# Designing a minibinder against an ABC transporter ATPase

A site that mixes greasy and charged side chains poses a chemical problem: a binder must cover the nonpolar groups without leaving charges stranded away from water. This site, formed from helices and loops, offers phenylalanines, methionines and tyrosines alongside several acids and an arginine. It belongs to the ATPase component of an ABC-type cobalamin/Fe3+-siderophore transport system from Methanomassiliicoccales.

Target sequence: MVHLDVNGVIFSYGSKKVLDDVSFSITNGEIVGILGQNGSGKTTLLNCINSEYRPKHGTVVIRDFSPEALEHSESQSSSADVQNLSNSERSRIIATVEQSSFMSFPFSVMETVRMGRYSHTGMFDDDEEEIEKIYEVMKSTGILKFADRSVNELSGGEWRRVMIAQALAQEPEILLLDEPTLHLDINHQFELMDLLRSIVSERNILIVIVTHDLPLAARYCDKIIIMKEGKIVDAGPAEDTITTANIENIFHMRAKIGYDKDIKGIGVFLIEKIDCDE

Starting minibinder, 91 residues: DRERRRREREAYRFFGMLQEVYRRYEKGRIGSEEVREELREVIEFLREYGADPEDLEELEEAYEVFFETGDIEDLERVIYAMYELMAKLMR

Predicted starting complex, target first:
């Protein structure tokens, strides 16, 4: 059972503090949503988790991960501060799907997914086993039928599935997604979130999503972490965290919230802006 | 054809590595010195596996432009050229 522990994380861009004593713990087998308005520190936190940003204070520790991810392990410990992992070690534990960053070289879908294996190249690998892993990932993400197509021919939704497949090819225990539904048609947003649910169920990994979409998060996330001005202001099961009070006080929106049997979850109806500036 | 399979695996390692280098440079996480070292490794791979000397000369010219400007668009040009040359070698 993999644990992600964020302990007292403080991060600044120069003199501007962006994360201010952030702490929480989460475990595999869940979709965890990090919510907040722009400028709340969501993406900065995600970058501290994947070790791209070194916090000024505090730590991000992953516990009980597979020790096979470590390159020079005499250690029998399966716990590490993410800042102490090499790029190769980290990429075998954590995979990140970013909000946007695209180089438009006309790789095939198959070639693009295969790039996710880069941290595993040269480790005791059977070529047939590697190809089977790639095909399994492509099948489970619904992109195998596009294998020979250029990524430049894909819709935004199809491209997003390819990026998720590339990340899954790393065989991570933790998958981080930065605004994964942004700029997708609403039906493709739901299809993507359904895919993430199936990935968690099939692979028992931890999925962490940074998003600002309250209705989607309420519906699809098991746990919610709400950020405001670099701090966690509430965290817990989605049903306890997505509340009228939190939406009003943190997002400045009047909303109705209720359990809906058809969606088997919390529905959020955003009604109107509230002017809370004081 | 063991040598061909090894070359192919190395090329995919470099494809993935260059994707990471671009992303980190774009975000300001690494400087041009670190990028230079990573790109040099790819150039040596291309030379070792027989890329056309004229293509390598053009690649090195693009590399020097990026080295002098630090412009993300110049880095894109270098990485594109590297992708093209590596794809040729895999055929």
């Amino acid at each position: 059972m993999v644990h992600l522990d964020v302990n007292g994380v403080i991060f600044s861009y120069g003199s501007k503090k962006v994360l201010d004593d952030v702490s929480f713990s989460i475990t595999n087998g869940e979709i965890v949503g990090i919510l907040g308005q722009n400028g709340s520190g969501k993406t900065t936190l995600l970058n501290c988790i994947n070790s791209e940003y070194r916090p000024k204070h505090g730590t991000v520790v992953i516990r009980d991960f597979s020790p096979e991810a470590l390159e020079h392990s005499e250690s029998q410990s399966s716990s590490a501060d993410v800042q102490n992992l090499s790029n190769s070690e980290r990429s075998r534990i954590i995979a990140t799907v970013e909000q946007s960053s695209f180089m438009s070289f006309p790789f095939s879908v198959m070639e693009t997914v295969r790039m996710g294996r880069y941290s595993h190249t040269g480790m005791f690998d059977d070529d047939e086993e590697e190809i089977e892993k790639i095909y399994e990932v492509m099948k489970s993400t619904g992109i195998l039928k596009f294998a020979d197509r250029s990524v430049n021919e894909l819709s935004g939704g199809e491209w997003r599935r390819v990026m998720i497949a590339q990340a899954l090819a790393q065989e991570p225990e933790i998958l981080l997604l930065d605004e994964p539904t942004l700029h997708l048609d609403i039906n493709h947003q739901f299809e993507l979130m359904d895919l993430l649910r199936s990935i968690v169920s099939e692979r028992n990994i931890l999925i962490v999503i940074v998003t600002h979409d309250l209705p989607l998060a309420a519906r699809y996330c098991d746990k919610i972490i709400i950020m405001k001005e670099g701090k966690i202001v509430d965290a817990g099961p989605a049903e306890d965290t997505i509340t009228t009070a939190n939406i009003e006080n943190i997002f400045h929106m009047r909303a109705k919230i209720g359990y809906d049997k058809d969606i088997k979850g919390i529905g959020v109806f955003l009604i109107e802006k509230i002017d809370c500036d004081e | 054809d063991r040598e061909r399979r090894r070359r192919e695996r190395e090329a995919y390692r470099f494809f993935g590595m260059l994707q990471e280098v671009y992303r980190r440079y774009e975000k300001g996480r690494i400087g041009s010195e670190e990028v230079r070292e990573e790109l040099r490794e790819v150039i040596e791979f291309l030379r070792e596996y027989g890329a056309d000397p004229e293509d390598l000369e053009e690649l090195e010219e693009a590399y020097e432009v990026f080295f002098e400007t630090g412009d993300i668009e110049d880095l894109e040009r270098v990485i594109y050229a590297m992708y093209e040359l590596m794809a040729k070698l895999m055929r």

Every structure and effect described here is predicted, and none is measured. Each step edits the binder and is compared with the current lead, initially the starting design.

## Step 1

Gly16Phe, in helix 1, is predicted to improve binding. Glycine has no side chain and only grazes the target's Met115 and Tyr118, whereas the new ring rests against both and reaches Gln166. It probably fills an empty, largely nonpolar space. This variant becomes the current lead.

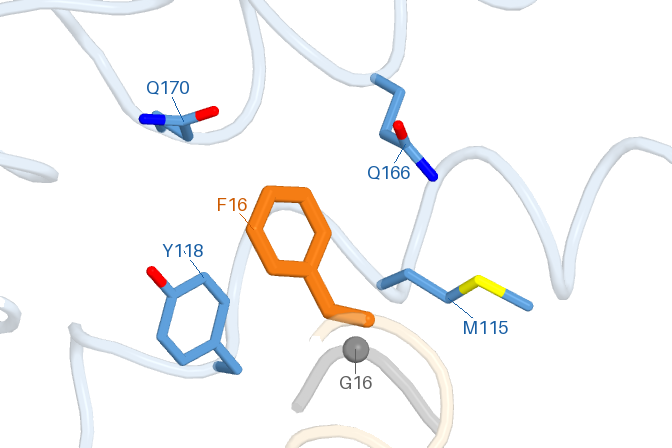
Gly16Phe beside target Met115, Tyr118, Gln166 and Gln170, with the old residue gray, the new one orange and the target's residues blue. Throughout, dashed lines are the polar contacts of just the one model drawn; some don't hold up in repeat predictions, and the text doesn't count them.

## Step 2

With Ala87Leu, in helix 4, predicted affinity falls. Alanine brushes the target's Phe105, but leucine finds no lasting partner. Far away, binder Arg9 loses its bonds to target Asp125 and the Phe124 backbone. In this setting the added bulk seems to buy nothing, and the edit is dropped.

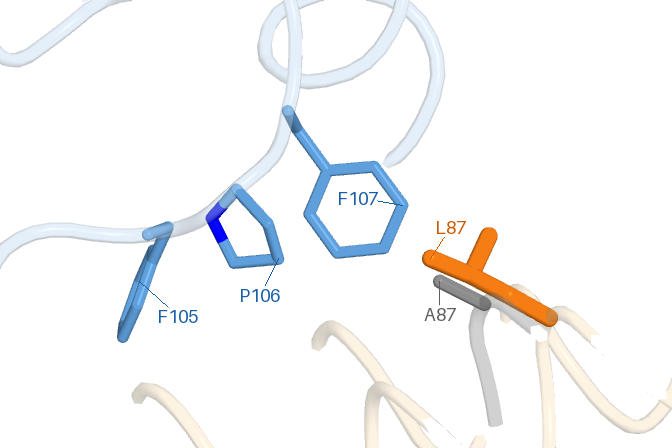
Ala87Leu with target Phe105, Pro106 and Phe107.

## Step 3

Arg23Gln, in helix 1, is predicted to be very harmful. Arginine forms salt bridges with the target's Glu52 and Glu98. Glutamine still lies against Glu98, but is neutral and cannot pair with either charge, which likely explains the loss. Arg23 stays.

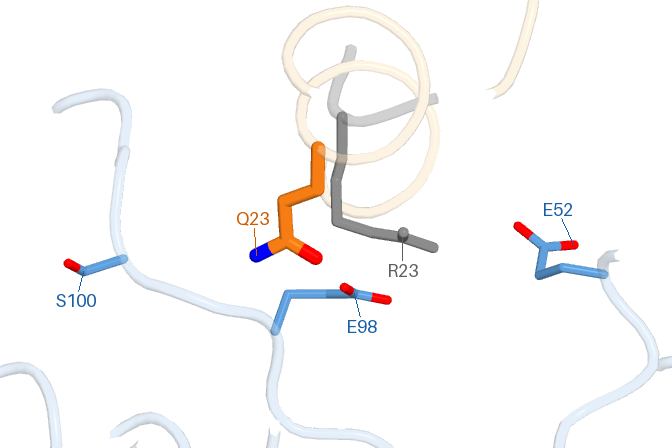
Arg23Gln with target Glu52, Glu98 and Ser100.

## Step 4

Arg13Lys + Phe16Gly + Arg23Gln + Tyr83Phe is predicted to bind worse. Lys13 loosens the contact with target Tyr118, Gly16 gives up the ring's packing, and Gln23 loses the salt bridges. In helix 4, Phe83 adds target Met103 to the tyrosine's partners, Phe105 and Phe107. Earlier steps make positions 16 and 23 the suspects, but their shares cannot be separated. The set is discarded.

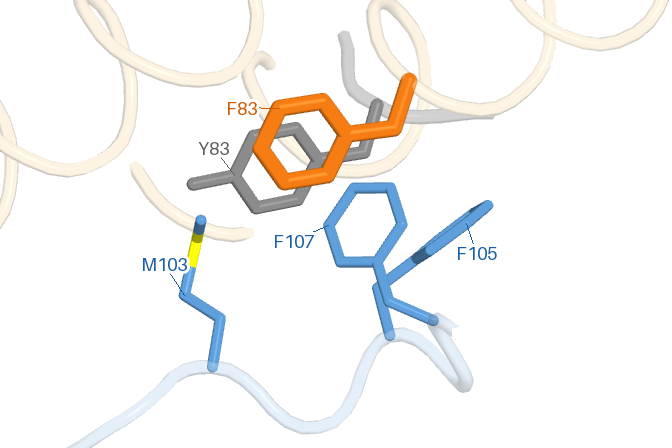
Tyr83Phe, one of this step's edits, with target Met103, Phe105 and Phe107.

## Step 5

Predicted affinity is much lower with Arg24Lys, in helix 1. Both side chains are positive, and both only skim the target's Glu52, so the local contacts do not explain the drop. Elsewhere, binder Arg29 loses a salt bridge to target Glu98, among other shifts. Arg24 is retained.

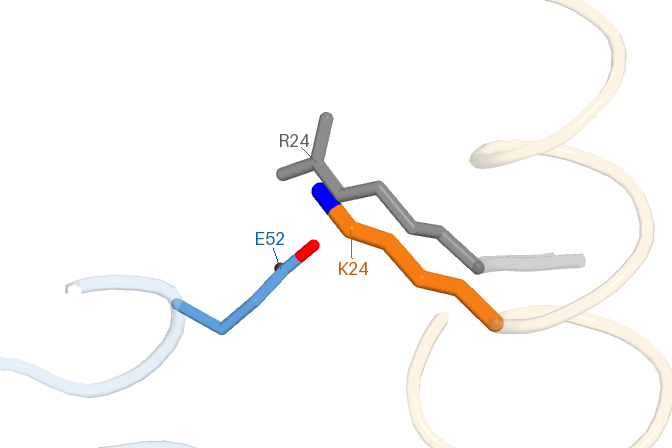
Arg24Lys with target Glu52.

## Step 6

Phe16His is predicted to impair binding. Histidine keeps the contact with target Tyr118 but loses Met115 and Gln166. A smaller, more polar ring apparently fills this space less well, so Phe16 remains.

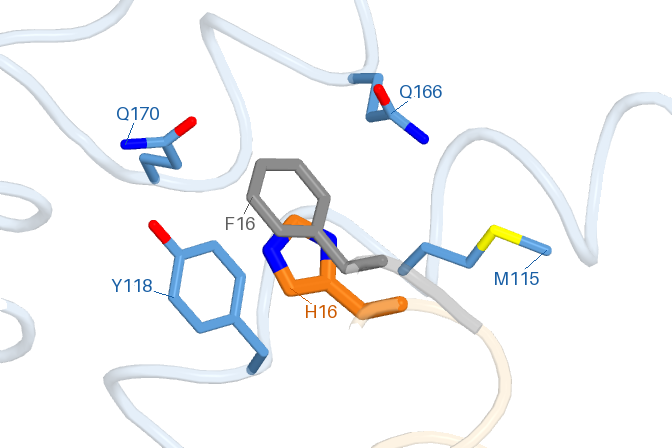
Phe16His with target Met115, Tyr118, Gln166 and Gln170.

## Step 7

Tyr83Gln lowers predicted affinity. Glutamine still touches the target's Phe105 and Phe107, and even adds a hydrogen bond to the Phe105 backbone. That bond probably cannot repay the loss of a broad aromatic face against these rings. The current lead is unchanged.

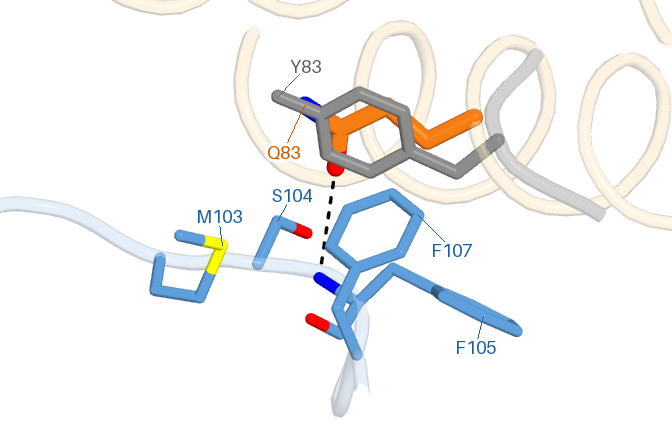
Tyr83Gln with target Met103, Ser104, Phe105 and Phe107.

## Step 8

Tyr80Asn, in helix 4, raises predicted affinity. Tyrosine leans on the target's Phe105 and Pro106, while the shorter asparagine forms a hydrogen bond with Ser104. A small amide may suit this polar spot in the loop, even though a similar exchange is unfavorable at position 83. The current lead now carries Phe16 and Asn80.

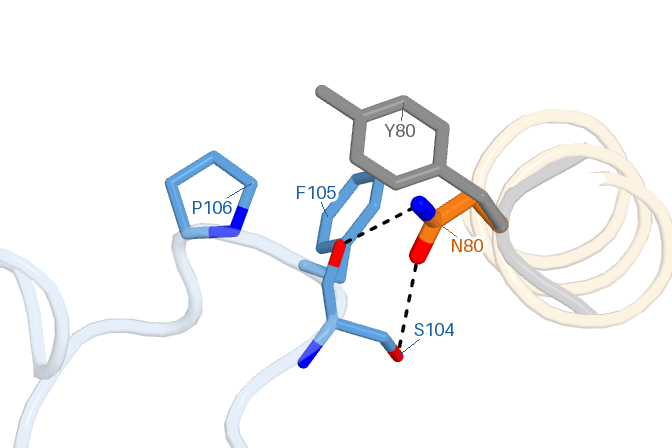
Tyr80Asn with target Ser104, Phe105 and Pro106.

## Step 9

Arg5Tyr + Arg13Trp + Phe15Trp + Glu84Trp is predicted to bind far worse, and its placement on the target is uncertain. In the current lead, Arg5 pairs with target Asp127, Arg13 meets Tyr118, Phe15 covers Phe107 and Met115, and Glu84 lies against Phe105. Lost charge pairing or crowding by large rings could be responsible, but no single edit can be blamed. None is kept.

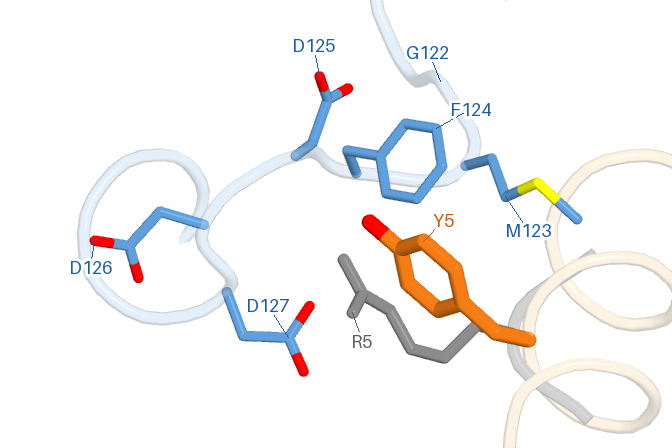
Arg5Tyr, with the variant laid onto the earlier design's pose, beside the target stretch from Gly122 to Asp127.

## Step 10

On its own, Arg13Lys in helix 1 is predicted to be harmful. Arginine lies against the target's Tyr118, which lysine hardly reaches in this model. The flat guanidinium group may offer the ring a better surface here. Arg13 stays in the current lead.

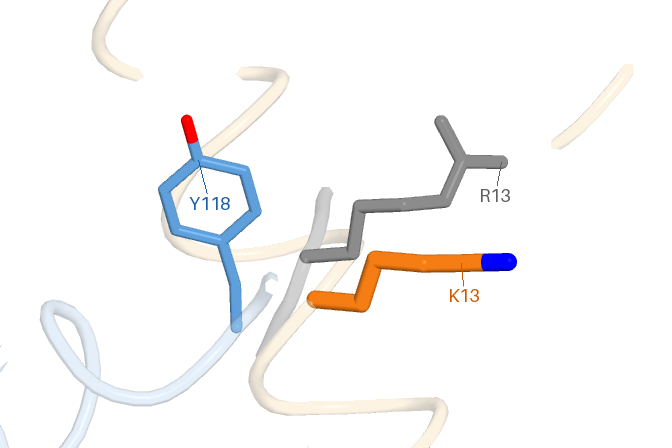
Arg13Lys with target Tyr118.

## Step 11

With Tyr12Glu, in helix 1, predicted affinity falls steeply, and no reliable bound arrangement emerges. Tyrosine spans the target's Glu111, Arg114 and Met115. Glutamate could in principle pair with Arg114, but it removes the ring and may bring a negative charge close to Glu111. The edit is rejected.

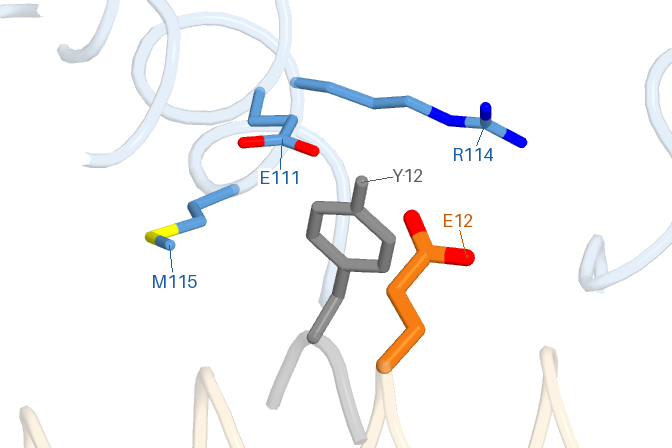
Tyr12Glu with target Glu111, Arg114 and Met115.

## Step 12

Glu8Ala + Gln19Glu + Glu26Tyr + Glu84Trp is predicted to impair binding severely, leaving the binder's position in doubt. Ala8 cannot keep the salt bridge to target Arg114, and Glu19 puts a charge where glutamine hydrogen-bonds to target Gln166. The other edits add rings near target Ser100 and Phase105's loop, respectively. Trp84 also appears in step 9, but is never tested alone. The current lead stands.

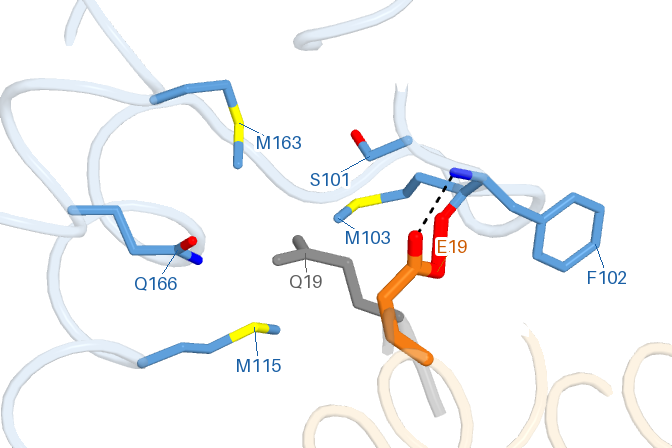
Gln19Glu with nearby target residues, including Phe102, Met103, Met115 and Gln166.

## Step 13

Arg13Lys + Arg29Phe + Tyr83Phe + Ala87Leu is predicted to bind better. At loop position 29, phenylalanine gives up the salt bridge to target Glu98, keeps contact with Glu52 and Tyr53, and adds Asn47. Phe83 gains target Met103, Leu87 now reaches Phe105, and Lys13 maintains contact with Tyr118.

Broader nonpolar packing is a plausible cause, though no one edit can take the credit. Lys13 and Leu87 are each predicted to be harmful alone, so their effects may depend on context or be outweighed here. All four enter the current lead.

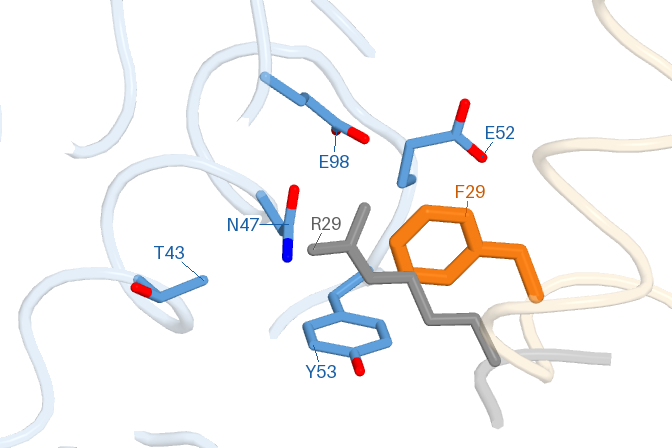
Arg29Phe with target Thr43, Asn47, Glu52, Tyr53 and Glu98.

## Step 14

Tyr22Phe, in helix 1, is predicted to be harmless, with affinity about level. The ring stays against the target's Met103 but loses Phe102, suggesting that neither that contact nor the hydroxyl matters much. With no clear gain, Tyr22 is kept.

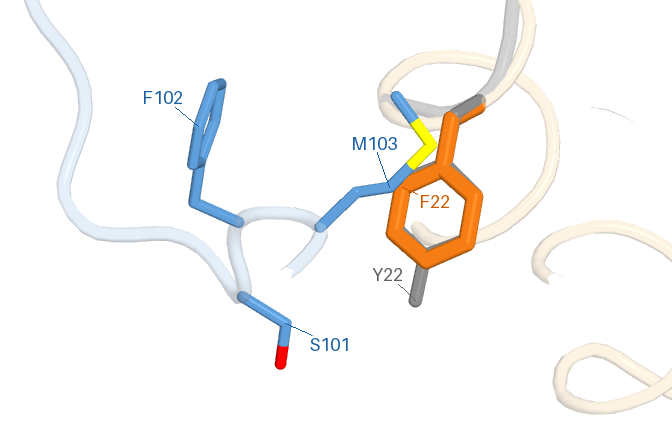
Tyr22Phe with target Ser101, Phe102 and Met103.

## Step 15

For Arg5His + Arg9Lys + Lys13Arg + Arg24Ile, predicted affinity is far lower. His5 trades a salt bridge to target Asp127 for a hydrogen bond, and Ile24 loses the salt bridge that Arg24 makes with target Glu52 in the current lead. Lys9 gains one with target Asp125, while Arg13 still meets Tyr118. The lost charge pairs may outweigh the new one, although the edits are not separated. The set is not adopted.

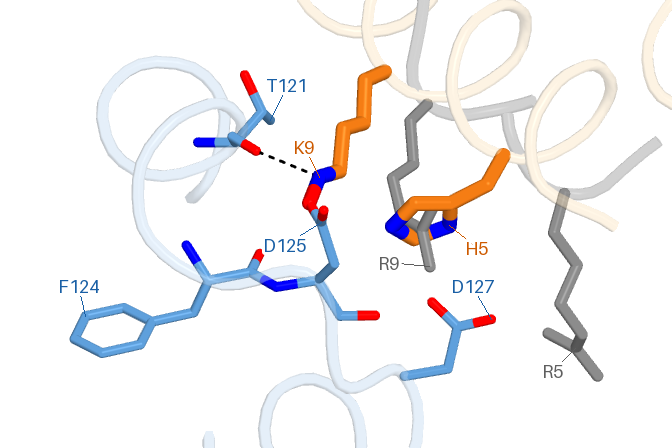
Arg9Lys and Arg5His with target Thr121, Phe124, Asp125 and Asp127.

## What this target wants from a binder

The best design overall comes from step 13 and carries Arg13Lys + Gly16Phe + Arg29Phe + Tyr80Asn + Tyr83Phe + Ala87Leu. It is predicted to bind far better than the start, and its interface is modelled with confidence.

Final sequence: DRERRRREREAYKFFFMLQEVYRRYEKGFIGSEEVREELREVIEFLREYGADPEDLEELEEAYEVFFETGDIEDLERVINAMFELMLKLMR

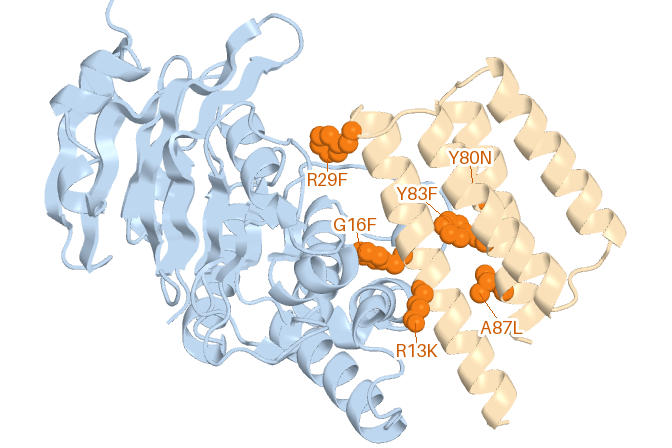
The final complex, with the target pale blue, the binder pale orange and side chains that differ from the start as orange spheres.

The predictions favor an aromatic core. On helix 1, binder Tyr12, Phe15 and Phe16 surround the target's Met115. On helix 4, they favor a ring at 83 against target Phe105 and Phe107, with a small hydrogen-bonding residue at 80 facing Ser104. Binder position 22 accepts tyrosine or phenylalanine, while Lys13, Phe29, Phe83 and Leu87 are supported only as a group.

Around this core, the predictions favor arginine at binder positions 23 and 24, facing the acidic patch of target Glu52 and Glu98. The binder's Arg5, Glu8 and Gln19 pair with target Asp127, Arg114 and Gln166, respectively, though none is tested alone.

The changes to avoid, by these predictions, are polar replacements for the rings at 12, 16 and 83, loss of the charge at 23, lysine at 24, and several bulky rings added at once.